# Minibinder mutations against a polyketide synthase dehydratase domain

The target was a polyketide synthase dehydratase domain-containing protein from Actinomadura madurae.

Target sequence: MEGPPIVTAERLYEERWMFQGPLFRGISEITALAEDGVRAVLTSLPTPGALIDSAGQLCAHWLQVYGDTNQTVFPVGIERLSLYGPLPPAGEHLETTVWNQSLTDTTMRCSAELIRDNGTVWARIDGWTTHRFYTDESLWRMKFTPEVSGTGEPQPGGWCLARRALGRQRVP

Starting binder sequence: SEVVRRIMEVEFSLPGGGPMRFRIEVEGDEDEDEEEVEEMMREALASLIRHALRKMGLSEEEIEEIIEELNSL

Computed backbone of the complex, before any changes:
Amino acid sequence: MEGPPIVTAERLYEERWMFQGPLFRGISEITALAEDGVRAVLTSLPTPGALIDSAGQLCAHWLQVYGDTNQTVFPVGIERLSLYGPLPPAGEHLETTVWNQSLTDTTMRCSAELIRDNGTVWARIDGWTTHRFYTDESLWRMKFTPEVSGTGEPQPGGWCLARRALGRQRVP
Amino acid sequence: SEVVRRIMEVEFSLPGGGPMRFRIEVEGDEDEDEEEVEEMMREALASLIRHALRKMGLSEEEIEEIIEELNSL
Repeated sequence: MEGPPIVTAERLYEERWMFQGPLFRGISEITALAEDGVRAVLTSLPTPGALIDSAGQLCAHWLQVYGDTNQTVFPVGIERLSLYGPLPPAGEHLETTVWNQSLTDTTMRCSAELIRDNGTVWARIDGWTTHRFYTDESLWRMKFTPEVSGTGEPQPGGWCLARRALGRQRVP
Repeated sequence: SEVVRRIMEVEFSLPGGGPMRFRIEVEGDEDEDEEEVEEMMREALASLIRHALRKMGLSEEEIEEIIEELNSL
């Protein structure tokens, strides 16, 4: 059952529900809230990546409304982000739905669909997985670990091993 | 014309955290400019990583340093 939003998109940013600066404030309207998702209008911004970031803001906002704790989350991965065309022009509005697929004590999994003003899907997000934990401890460890290892010594399990795999397949 | 799926997958770890894994797929015509598609994929990947790092509380400067290092791989 869908209900009205609890805060306008303007207040979402003014009251610091979301901390993004103006170049990333892509939520133009929250249109519905439900126990299983959020519907909203996003605006494509000229900043690279802002539209996808705005979809992630909706995932976080859903947890703010339906979560039982003051814990925060950070993404640990996306099983599939499907893009069906180039980035929509700046200023275009996209009807966006985010679905919460599961919420456990430690994880949140969401999917999303972003629809262009011509009615076609621009993007689908499947298995957007986030981990629920205390942000201040995680941030502190990241900042100090680089300082400790800043003498040029790599650390076990440090930030390394970025792997990029590229592939191409024909769609039946 | 045929439709193809182009795939980019990245995995990395941060200190004190588990592995982070992102998979991006772009569907389009076989004739699309590969360089333009690859740039779109890199922008989408950067957006996902920035979102994650921002939620972890990193500054915009720290985030861009990490993105730059990842893009150099």

All structures and changes in binding described here were computed, and none was measured experimentally.

## P to V at position 15

The binder's P15, in the loop after its first strand, rested against target W159. Valine was predicted to be neutral, so the starting design remained the parent, the best design so far. V15 kept that contact, packed on target G158 and formed a backbone hydrogen bond with it. Unlike proline, valine has a backbone NH to donate, but the new bond brought no evident benefit.

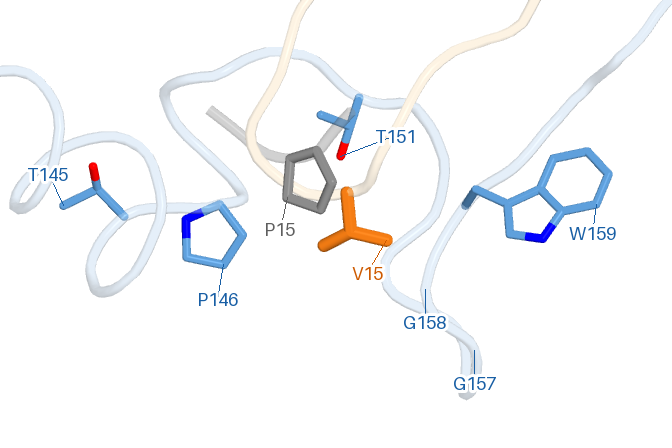
P to V at position 15 near target P146, G158 and W159, with the old side chain gray, the new one orange and target residues blue. The close-ups each come from a single predicted structure, whose polar contacts are dashed; the text goes by what most predictions agree on, which may be fewer bonds.

## V to Y at position 3

Early in the binder's first strand, V3 packed on target V171 and shared a backbone hydrogen bond with it. Predicted affinity held about level with tyrosine, and the parent was retained. Y3 made the same contacts, suggesting that the larger ring had little more to grip.

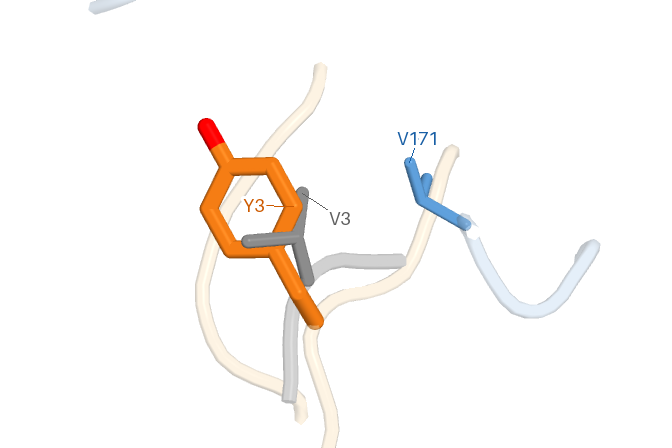
V to Y at position 3, beside target V171.

## L to V at position 14

L14, at the end of the binder's first strand, only grazed target W159. The valine mutant performed much like the parent in silico and was not kept. V14 packed more fully on W159, and binder L73 reached target R164, but these contacts apparently added little.

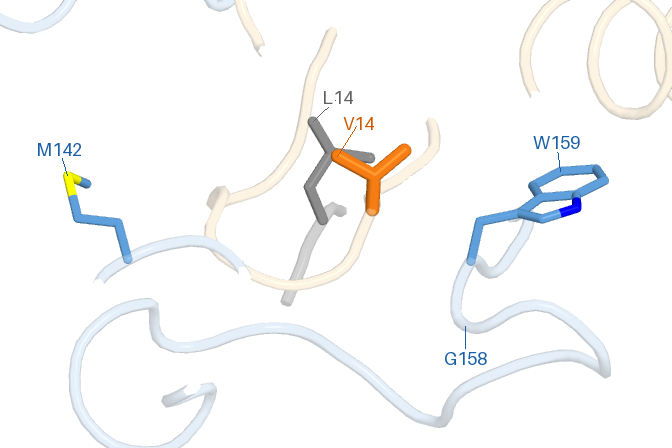
L to V at position 14, with target M142, G158 and W159.

## E to D at position 9

Midway along the binder's first strand, E9 formed a backbone hydrogen bond with target A165. Aspartate was predicted to be beneficial, and this mutant became the parent. D9 kept the bond and the negative charge on a shorter side chain. Elsewhere, binder M20 gained contact with target P75, and binder R42 no longer lay close to the like-charged target R164. The gain may have come from this small resettling, since the residue's own contacts did not explain it.

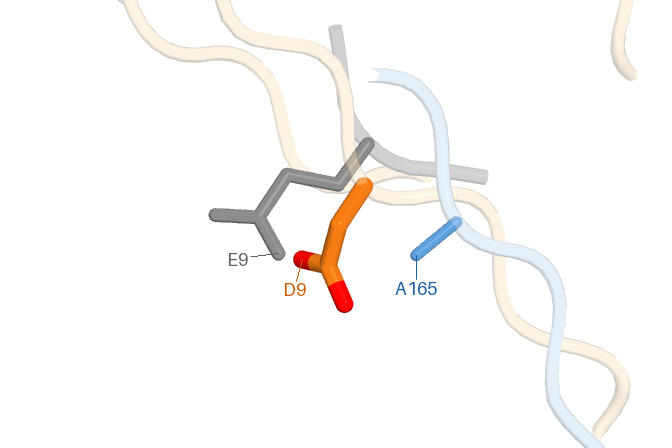
E to D at position 9, next to target A165.

## E to K at position 25

In the binder's second strand, E25 lay against target R80 and made backbone hydrogen bonds with target L81 and L83. With lysine, predicted affinity fell sharply, and the mutation was dropped. The mutant had no reliable bound arrangement from which to read contacts. Placing a positive charge beside R80, where a negative one had been, was the likely cause.

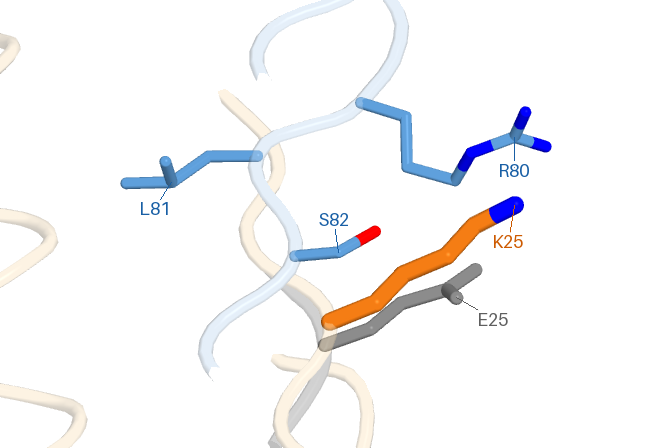
E to K at position 25, with the mutant overlaid on the parent's pose near target R80, L81 and S82.

## R to M at position 23

R23, also in the binder's second strand, was hydrogen-bonded through its backbone to target I78 and L81. Methionine was computed to be unfavorable and was not adopted. M23 preserved those bonds and packed on target R80, while binder S47 lost target I52 and binder R42 again approached target R164. Arginine's charge may have suited the neighborhood of the acidic target E79, though the parent showed no salt bridge there.

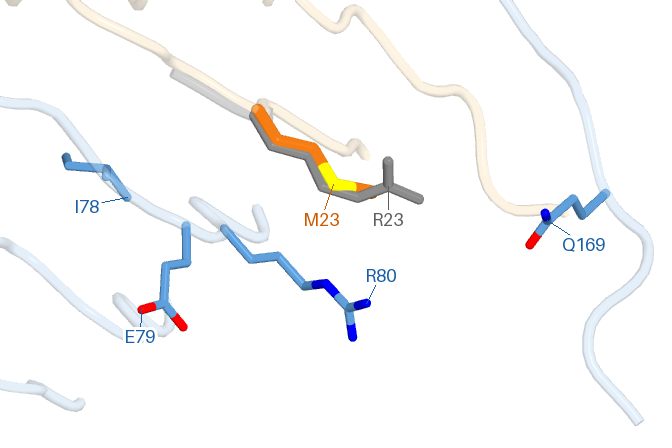
R to M at position 23, among target I78, E79, R80 and Q169.

## P to V at position 15, with D9 present

In the parent carrying D9, the binder's loop residue P15 touched target K143 and G158. This time valine came out ahead in the prediction and was carried forward. V15 packed on target P146, E147 and G158 and again made a backbone hydrogen bond with G158. Binder F12 also gained target L161, and binder E69 hydrogen-bonded to target W159. Removing proline probably extended the strand pairing, but its earlier neutral result suggested that the benefit depended on how the rest of the binder sat.

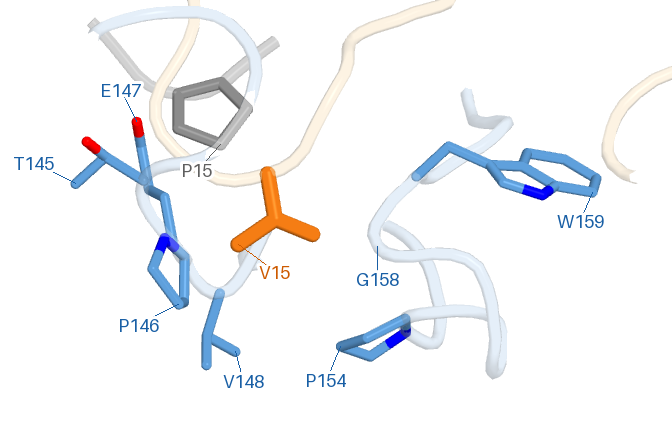
P to V at position 15 in the D9 background, with target P146, E147, G158 and W159.

## I to T at position 7

I7, in the binder's first strand, packed on target G167 and Q169 and had a backbone hydrogen bond to G167. Threonine was predicted to be strongly deleterious, leaving the parent in place. T7 kept that bond and added a side-chain hydrogen bond to the G167 backbone, but the packing disappeared, as did binder R5's side-chain bond to Q169. A hydroxyl seemed a poor substitute for isoleucine's nonpolar bulk.

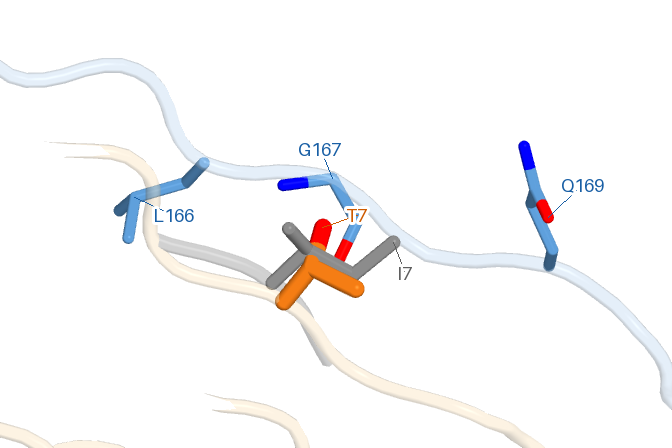
I to T at position 7, alongside target L166, G167 and Q169.

## M to E at position 8

The binder's next strand residue, M8, leaned on target L166. The glutamate mutant underperformed in silico and was set aside. E8 formed a salt bridge with target R163 and packed on target A165, while binder D9 lost its backbone bond to A165. The new charge pair probably did not repay the lost hydrophobic contact and altered strand pairing.

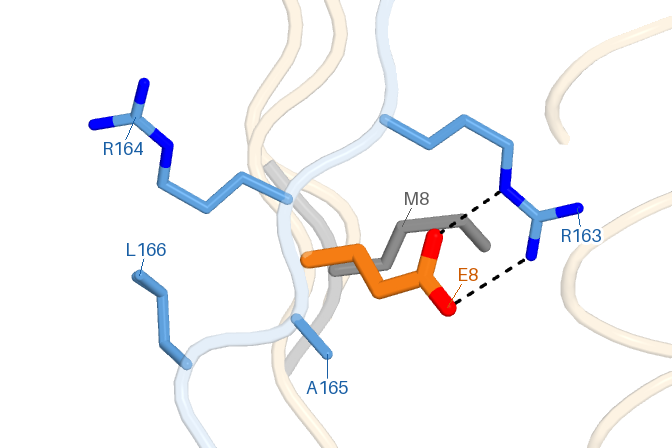
M to E at position 8, with target R163, R164, A165 and L166.

## H to W at position 51

On the binder's first helix, H51 hydrogen-bonded to target D53 and touched target G56 and W128. Predicted affinity rose with tryptophan, making this mutant the new parent. W51 gave up the hydrogen bond and packed on target P75, W128 and T130. Nearby, binder R50 moved from target F24 to P48, and binder R54 took up contact with F24. The broad indole ring likely covered this largely nonpolar patch better than histidine had.

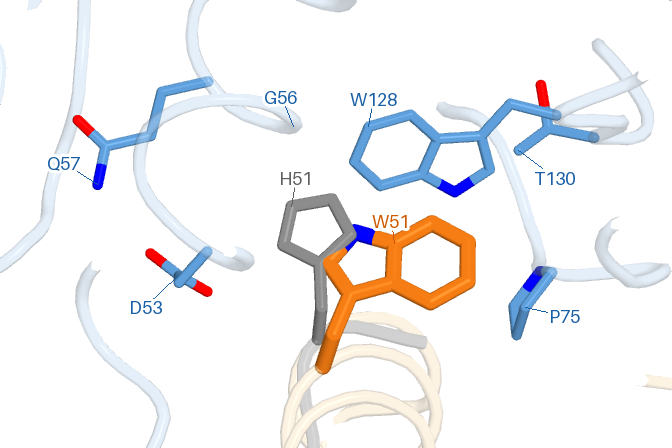
H to W at position 51, surrounded by target D53, G56, P75, W128 and T130.

## E to K at position 11

In this parent, E11 of the binder's first strand made a backbone hydrogen bond with target A162. Lysine came out behind in the prediction, so glutamate stayed. K11 kept the bond, packed on A162 and added a backbone bond to target R163, but its positive charge lay close to that arginine. Repulsion plausibly outweighed the added contacts.

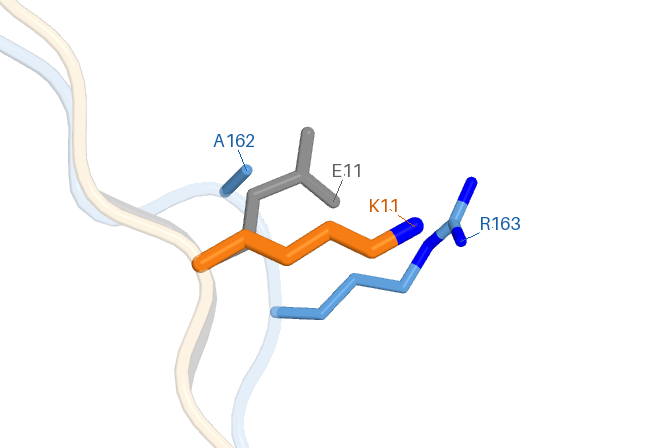
E to K at position 11, beside target A162 and R163.

## V to I at position 15

The binder's V15 packed on target G158 and was hydrogen-bonded to it through the backbone. Isoleucine was computed to make little difference, and valine was retained. I15 reproduced both interactions, as might be expected of a similar branched residue with the same backbone NH.

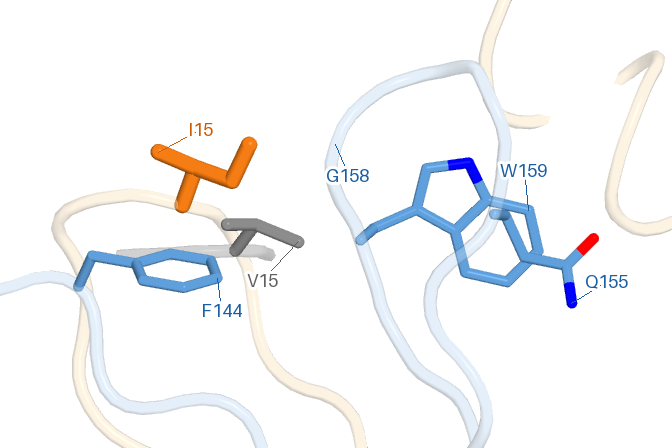
V to I at position 15, near target F144, Q155, G158 and W159.

## I to L at position 24

I24, in the binder's second strand, made only glancing contact with target L81 and L83. Leucine was computed to be highly unfavorable and was rejected. No dependable pose emerged, and the parent's light contacts did not account for so large a loss. Isoleucine's shape and preference for strands may have supported the binder's own fold.

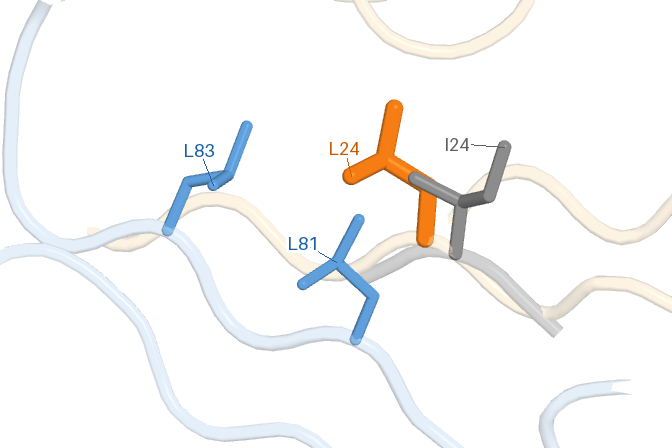
I to L at position 24, with target L81 and L83.

## I to T at position 24

The same binder residue, I24, which brushed target L81 and L83, was next changed to threonine. This mutant fell far behind in the prediction and was discarded. T24 packed on L81, but the binder shifted, and its V10, M20 and R23 lost contact with target L161, P75 and R80, respectively. Threonine retains isoleucine's branching near the backbone and leucine retains its hydrophobic bulk, so the position probably needed both.

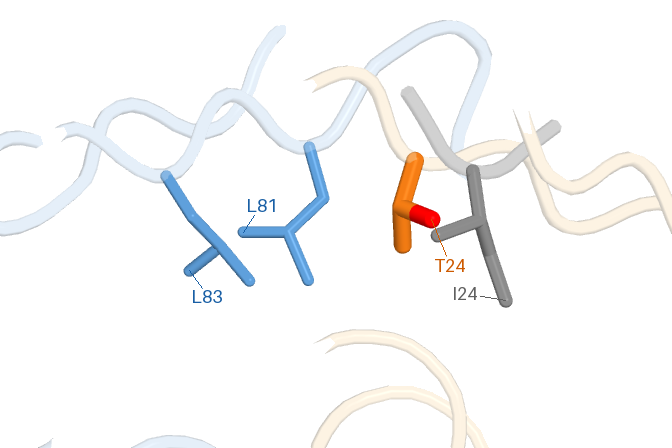
I to T at position 24, with target L81 and L83.

## V to A at position 3

The binder's V3 still packed on target V171 and paired with its backbone. Alanine was predicted to be neutral, and the parent was unchanged. A3 kept both interactions, although binder E27 lost touch with V171. With tyrosine also tolerated, the backbone bond appeared to matter more here than side-chain size.

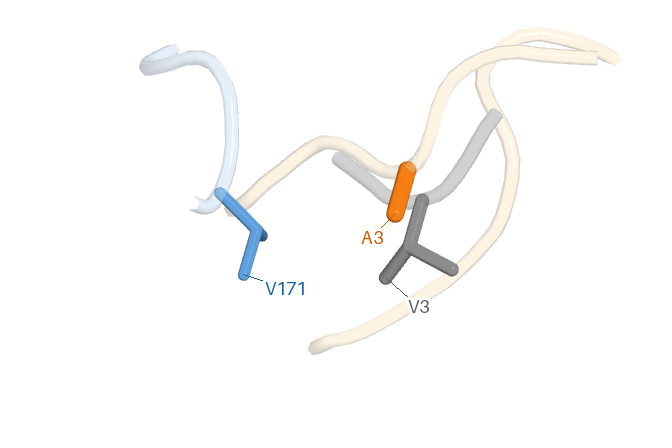
V to A at position 3, beside target V171.

## L to Y at position 73

The binder's C-terminal L73 rested on target W159. The tyrosine mutant came out about even in the prediction and was not taken forward. Y73 had no consistent contact with the target, which implied that this terminal packing was dispensable.

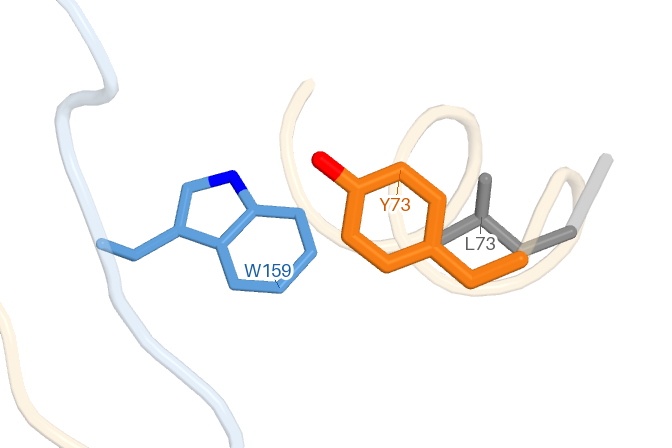
L to Y at position 73, with target W159.

## R to M at position 21

R21, in the binder's second strand, formed backbone hydrogen bonds with target V76 and I78. Methionine left predicted affinity essentially unchanged, so arginine was kept. M21 made the same bonds, suggesting that this position contributed through its main chain and did not need a charge.

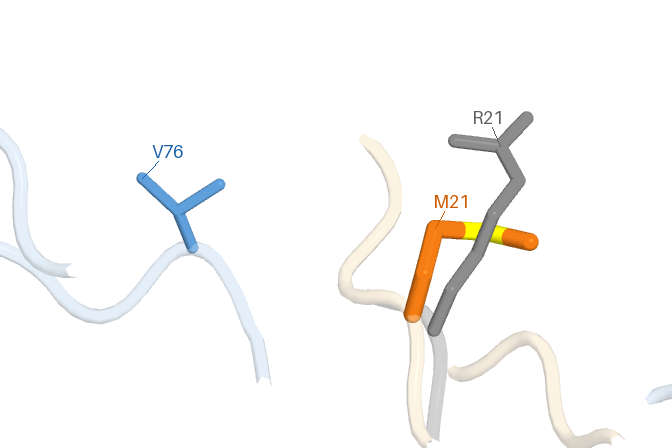
R to M at position 21, next to target V76.

## E to W at position 11

The binder's E11, backbone-bonded to target A162, was replaced with tryptophan. The mutant underperformed by a wide margin in silico, and the parent stood. The binder took a different pose, in which W11 packed on target F74 and the A162 bond was gone. Like lysine, tryptophan removed a negative charge near target R163, and its bulk may also have hindered the original strand pairing.

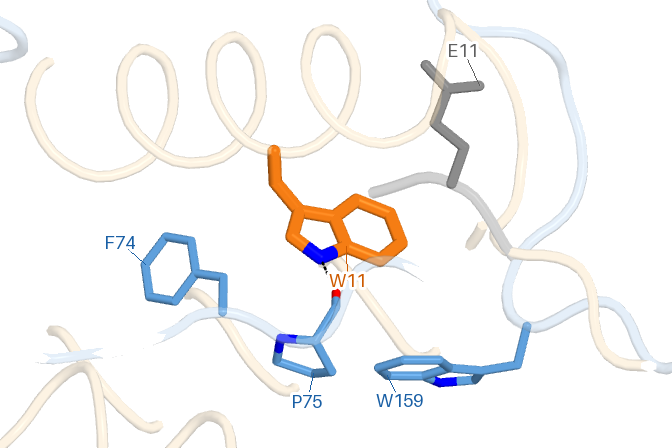
E to W at position 11, with the parent overlaid on the new pose near target F74, P75 and W159.

## The final design

The best design combined E to D at position 9, P to V at position 15 and H to W at position 51. It far outperformed the starting design in silico, and its interface was predicted with confidence.

Final binder sequence: SEVVRRIMDVEFSLVGGGPMRFRIEVEGDEDEDEEEVEEMMREALASLIRWALRKMGLSEEEIEEIIEELNSL

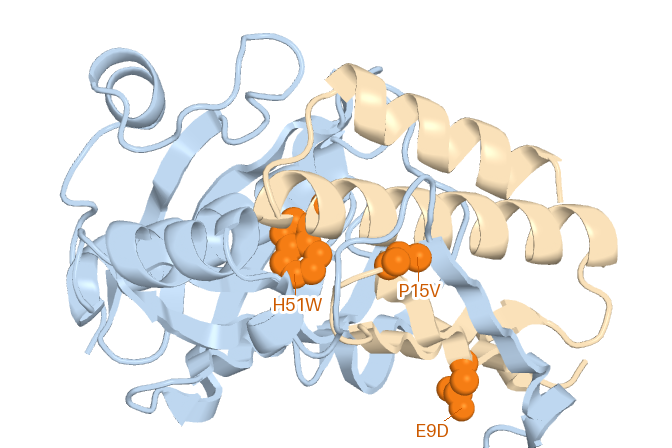
The whole final complex, with the target pale blue, the binder pale orange and side chains that differ from the start as orange spheres.

## What the predictions favored

The predictions favored a binder that paired backbones with two stretches of the target: its first strand and following loop along target G158 to V171, and its second strand along target V76 to L83. Binder positions 3 and 21 tolerated the side chains tried, as did 14 and 73. Once D9 was present, valine was preferred to proline at position 15, and isoleucine served about as well.

Among nonpolar binder residues, the predictions favored isoleucine at 7 against target L166 and Q169, methionine over glutamate at 8, and tryptophan at 51 against target P75, W128 and T130. Isoleucine at 24 was strongly preferred despite its light target contact. Among charged ones, they favored aspartate at 9, glutamate at 11 and 25 near target R163 and R80, and arginine over methionine at 23.

The changes to avoid, by these predictions, were lysine beside those target arginines, tryptophan at binder position 11, leucine or threonine at 24, and trading the nonpolar side chains at 7 or 8 for a hydrogen bond or salt bridge.